Scientist: The target is a nitrite reductase (NO-forming) from Chitinibacteraceae, possibly a single domain of it: MKTLTLFMLIALGTATATPAADIQAGKAVYDQICVTCHMAKGEGLPGAFPPLAQSDYFKKATDKQLVHIVSQGITGEVVVNGTTFNSVMPPQTLTDQETADVLNYVSVQFNAGKPRLTAARVQALRAGK

The starting binder is a nanobody: QVQLQESGGGSVQAGGSLTLSCAASGYPEGKRFIGWFRQAPGKENEGVAAIDIDDGIATYADSVKGRFTISRDNAKDTVYLRMNSLKPEDTAIYYCASIYFNRRRMTVYFYWGQGTQVTVSS

Where do they meet?

Colleague: Mostly on target loops. The binder's I99, F101, V108 and F110, in CDR3, gather around target F49, and CDR3 also reaches target G73 to T75 and N86 to P91. Binder F33 in CDR1 and T59 in CDR2 cover target P46 to A48, while framework F37 meets target M39 and L45. Numbering is sequential along each chain, not by an antibody scheme. All structures and binding effects here are computed, not measured.

Scientist: What happens with F101Y and R103G in the binder's CDR3?

Colleague: Predicted binding is greatly reduced. F101 lies against target A48, F49, S87 and V88, while R103 touches V88 and hydrogen-bonds to N86. The variant has no reliable pose. An added hydroxyl may crowd the site, or glycine may loosen the loop. The start remains the parent sequence, the best so far, on which each step builds.

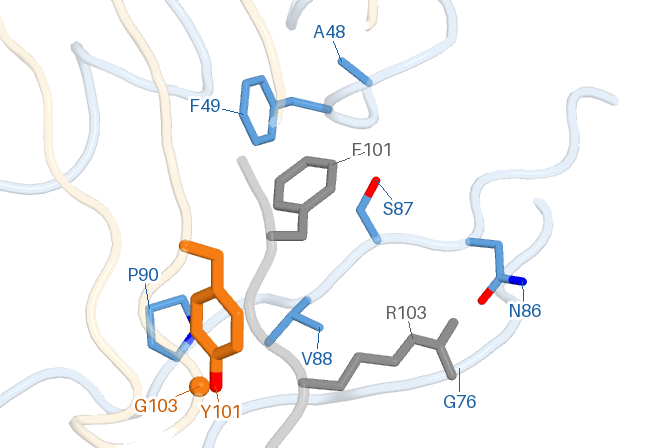
F101Y and R103G near target F49, N86 and V88, with old side chains gray, new ones orange and target residues blue. Only one of the repeated predictions is pictured each time, with dashes for its possible hydrogen bonds; the text counts only contacts that most of the models share.

Scientist: And I99T, F101Y and N102R together?

Colleague: They rank far worse and are dropped. In the parent sequence, I99 and F101 share target F49, and N102 grazes target V88. The new contacts are uncertain, but two added hydroxyls may suit that nonpolar patch poorly.

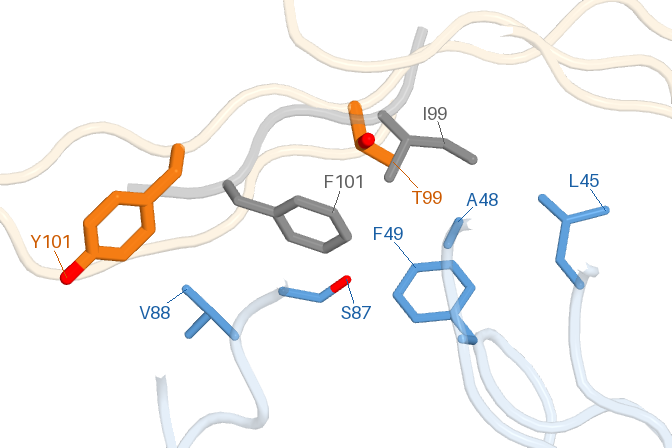
F101Y and I99T, overlaid on the earlier pose, near target L45, F49 and V88.

Scientist: What about F33Y with I99E?

Colleague: The modelled interface deteriorates sharply, so neither is kept. F33 normally covers target G47 and A48, and the variant cannot be placed confidently. Burying a charge beside target F49 is a plausible cost, though the tyrosine may contribute.

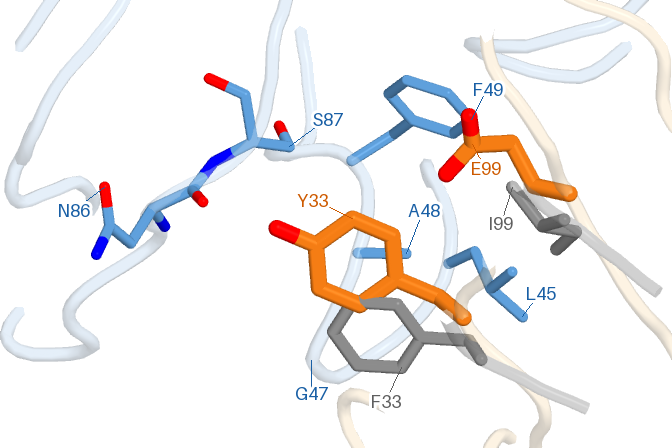
F33Y and I99E near target G47, A48 and F49.

Scientist: How do R103M and F110H fare?

Colleague: Far worse, and both are discarded. F110 contacts target T36, C37 and F49, where histidine would be more polar, and methionine cannot reproduce arginine's hydrogen bond to target N86. Without a trustworthy pose, either explanation is tentative.

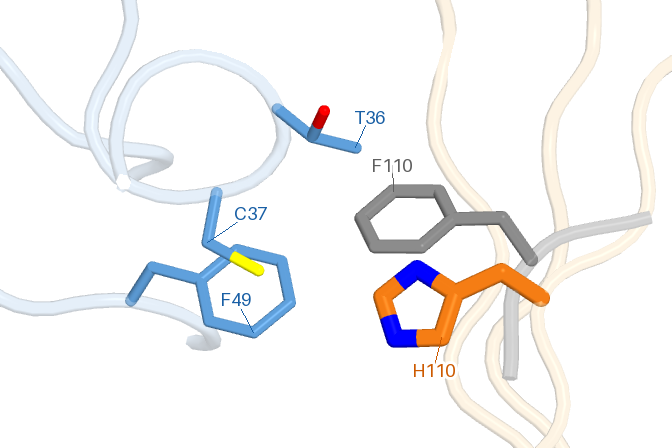
F110H, overlaid on the earlier pose, near target T36, C37 and F49.

Scientist: What does E29P do in CDR1?

Colleague: Predicted binding is essentially unchanged, and the parent sequence stays. Neither residue makes lasting contact with the target, which may explain the tolerance.

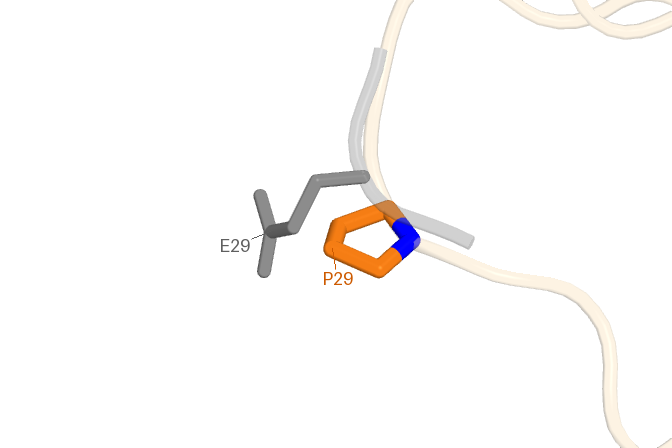
E29P, with no target residue close enough to draw.

Scientist: And nearby, K31S?

Colleague: It ranks about the same and is not adopted. Serine gives up lysine's contact with target N86, and binder F101 loses target A48, so neither contact seems decisive.

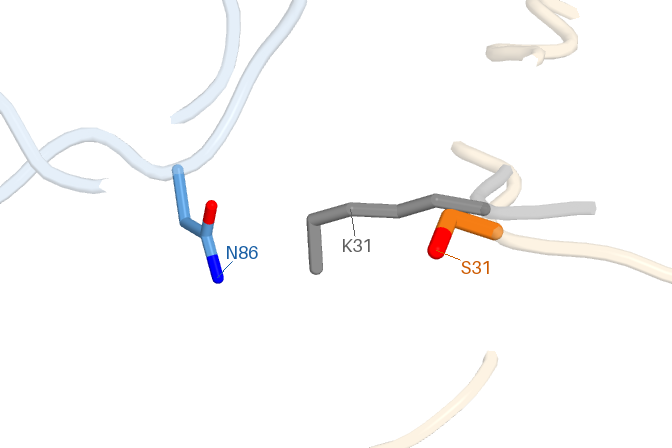
K31S beside target N86.

Scientist: What comes of I99Y, F101L and V108L?

Colleague: Predicted binding is much reduced, and the set is rejected. All three original residues touch target F49, with V108 also reaching target V88 and P90. No dependable pose emerges. The replacements are still largely hydrophobic, suggesting that shape matters too.

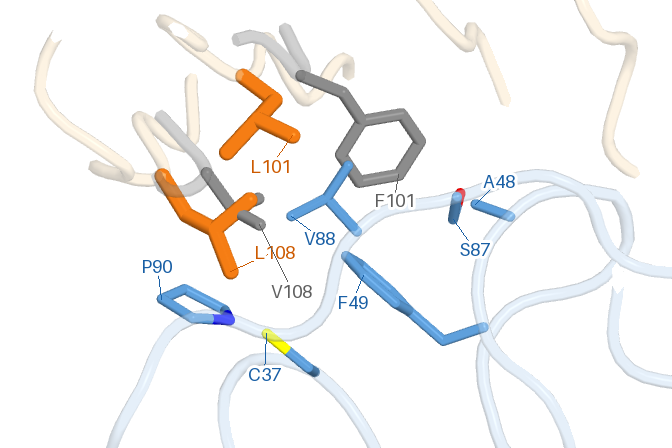
F101L and V108L near target F49, V88 and P90.

Scientist: The next step pairs I99L with N102G. How does it rank?

Colleague: Far worse, so the parent sequence stands. Leucine still meets target F49, but glycine loses the faint contact with target V88. Binder F101 also loses target A48, and binder V108 loses target V88. Altered branching or a more flexible backbone may unsettle CDR3.

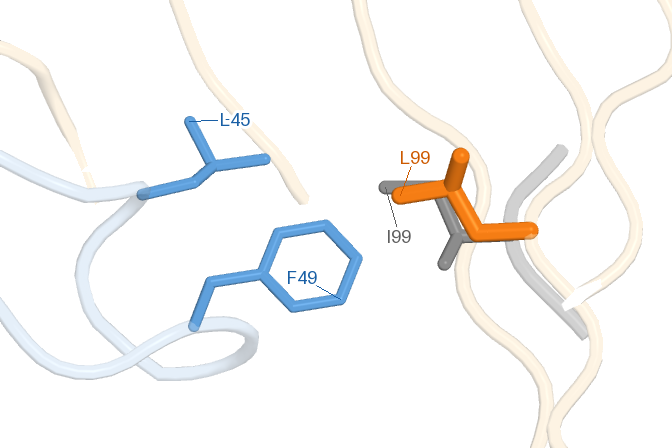
I99L beside target L45 and F49.

Scientist: What about A50V in CDR2 with F110N?

Colleague: The modelled interface deteriorates severely, and neither carries forward. The variant's placement is uncertain. Valine may crowd target L45, which A50 touches, while asparagine would put a polar amide beside target F49.

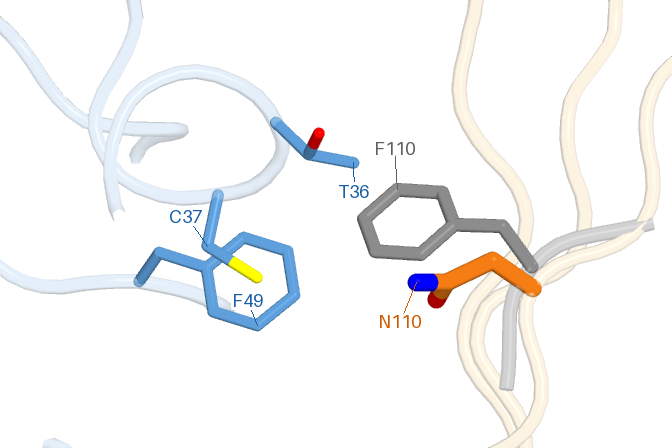
F110N, overlaid on the earlier pose, near target T36, C37 and F49.

Scientist: And R103Q alone?

Colleague: Predicted binding is about unchanged, so arginine stays. Glutamine preserves both the hydrogen bond to target N86 and the contact with V88. The positive charge appears dispensable.

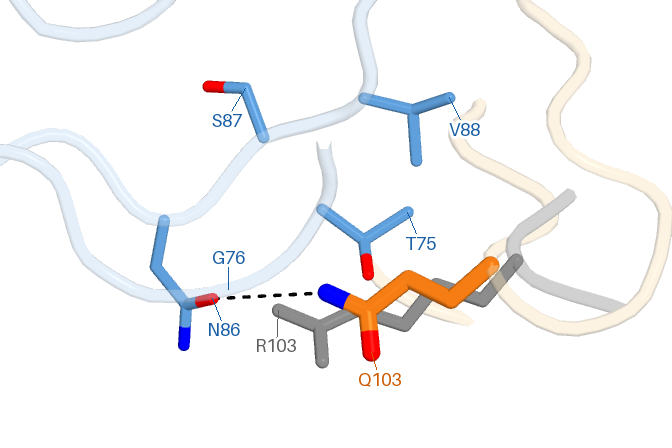
R103Q near target N86, S87 and V88.

Scientist: What does F110I do?

Colleague: The modelled interface improves, and this becomes the parent sequence. Isoleucine keeps target F49 but leaves T36 and C37, and binder V108 loses target V88. Those losses do not explain the gain. Perhaps a smaller side chain that remains hydrophobic sits more comfortably against F49.

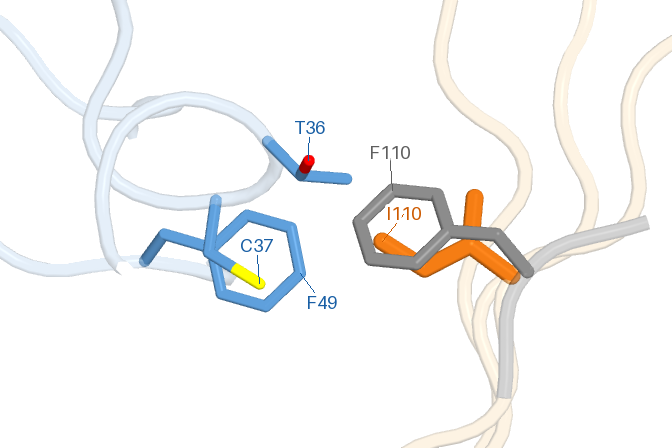
F110I near target T36, C37 and F49.

Scientist: From there, what about F101P with I110G?

Colleague: That ranks far worse and is dropped. No pose is convincing, but both substitutions remove nonpolar bulk that rests on target F49, and both could reshape the CDR3 backbone.

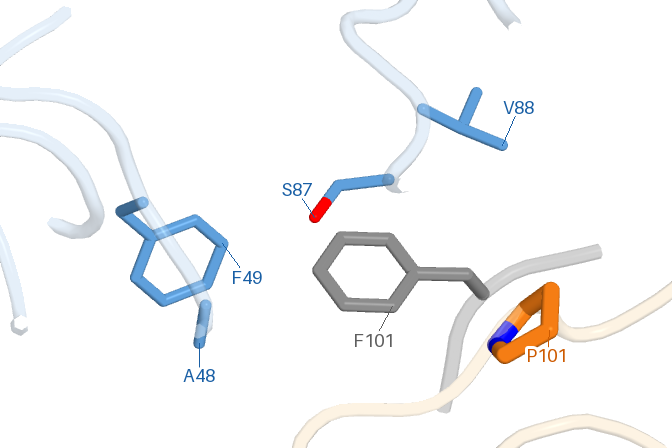
F101P, overlaid on the earlier pose, near target A48, F49, S87 and V88.

Scientist: How do T59N, R103F and R105L fare together?

Colleague: Predicted binding is improved, and all three enter the parent sequence. N59 stays against target P46 and G47 but loses threonine's hydrogen bond to the P46 backbone. R103, by now bonded to both the side chain and backbone of target N86, gives way to a ring lying along N86, S87 and V88. Position 105 has no persistent target contact before or after. Broader packing by F103 may outweigh the lost bonds, but no substitution is isolated here.

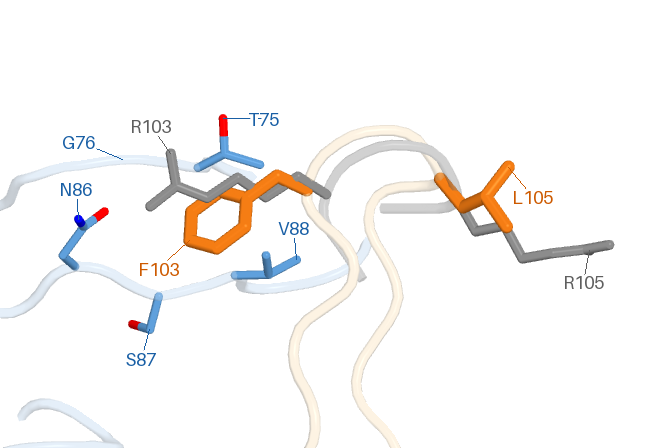
R103F and R105L with target T75, N86, S87 and V88.

Scientist: What follows from G35D in CDR1 with F101M?

Colleague: Predicted binding is sharply reduced, and both are rejected. Methionine keeps target F49, S87 and V88 and adds A48, while position 35 still only brushes target L45. Binder K31 gains a hydrogen bond to the target N86 backbone, binder V108 regains target V88, and binder E46 is no longer close to the like-charged target E43. However, binder A50 loses target L45 and binder I110 loses target F49. Aspartate may disturb this nonpolar region, though methionine could share the blame.

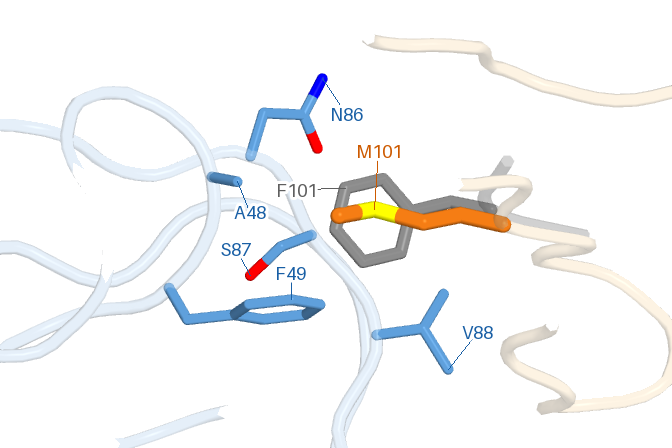
F101M near target A48, F49, S87 and V88.

Scientist: And F33G with F103N?

Colleague: The pair ranks far worse, leaving the parent sequence intact. It removes one ring from target G47 and A48 and another from target N86 to V88. The variant has no credible pose, possibly because both patches lose support at once.

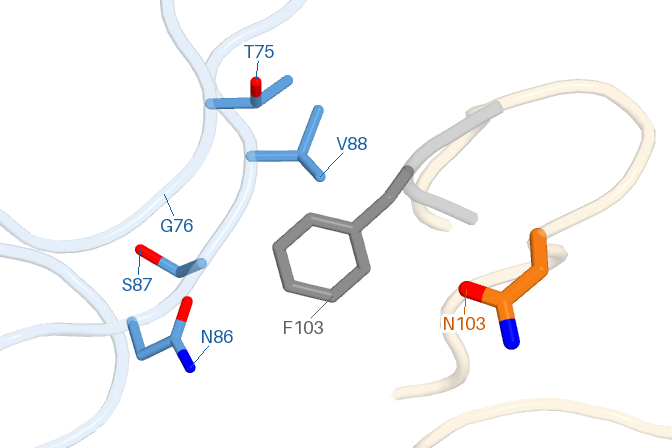
F103N, overlaid on the earlier pose, near target N86, S87 and V88.

Scientist: What about P28L and F33M, both in CDR1?

Colleague: The modelled interface improves, and both are carried forward. M33 covers target G47 and A48 as phenylalanine does, while neither residue at 28 steadily touches the target. Binder K31 gains a hydrogen bond to the target N86 backbone, and binder F101 regains target A48. A flexible methionine or the removal of proline might let the loops settle, but their effects cannot be separated.

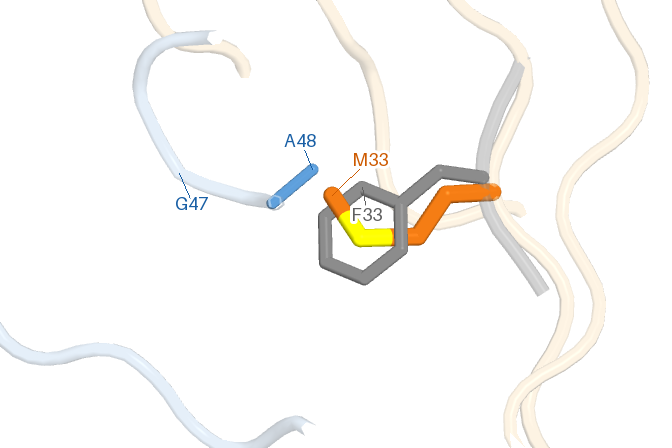
F33M beside target G47 and A48.

Scientist: And L105I with M106I in CDR3?

Colleague: Predicted binding is effectively unchanged, so neither is adopted. Position 105 still makes no lasting contact. M106 spans target G73, I74 and T75, whereas isoleucine touches T75 and V88, apparently an even trade.

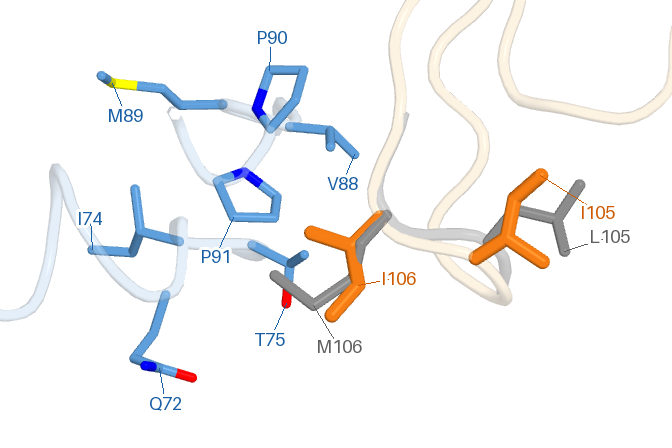
M106I and L105I with target I74, T75, V88 and P91.

Scientist: Which design is best overall?

Colleague: The one carrying P28L, F33M, T59N, R103F, R105L and F110I. It ranks far better than the start, with a confidently predicted interface: QVQLQESGGGSVQAGGSLTLSCAASGYLEGKRMIGWFRQAPGKENEGVAAIDIDDGIANYADSVKGRFTISRDNAKDTVYLRMNSLKPEDTAIYYCASIYFNFRLMTVYIYWGQGTQVTVSS

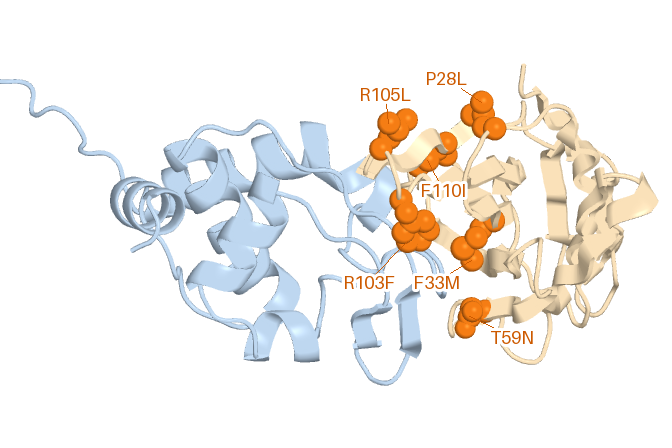
The final complex, with the target pale blue, the binder pale orange and side chains that differ from the start as orange spheres.

Scientist: So what does this target want from a binder?

Colleague: The predictions favor a closely fitted hydrophobic cluster around target F49, made of binder I99, F101, V108 and I110. Isoleucine over phenylalanine at 110 is the only gain traced to one substitution.

Around that cluster, they favor binder M33 and N59 over target P46 to A48, and binder F103 along target T75 and N86 to V88, although each arrives with other changes. Binder F37 and the small A50 supply nonpolar contact with target L45, and methionine or isoleucine at 106 covers target T75. Binder positions 29 and 31 tolerate the substitutions tried.

They disfavor polar or charged residues near target F49 and L45, reshaping at binder 99 and 101, and glycine or proline in place of contacting side chains. Those warnings come from combined substitutions, so they describe risky patterns more firmly than they implicate any one residue.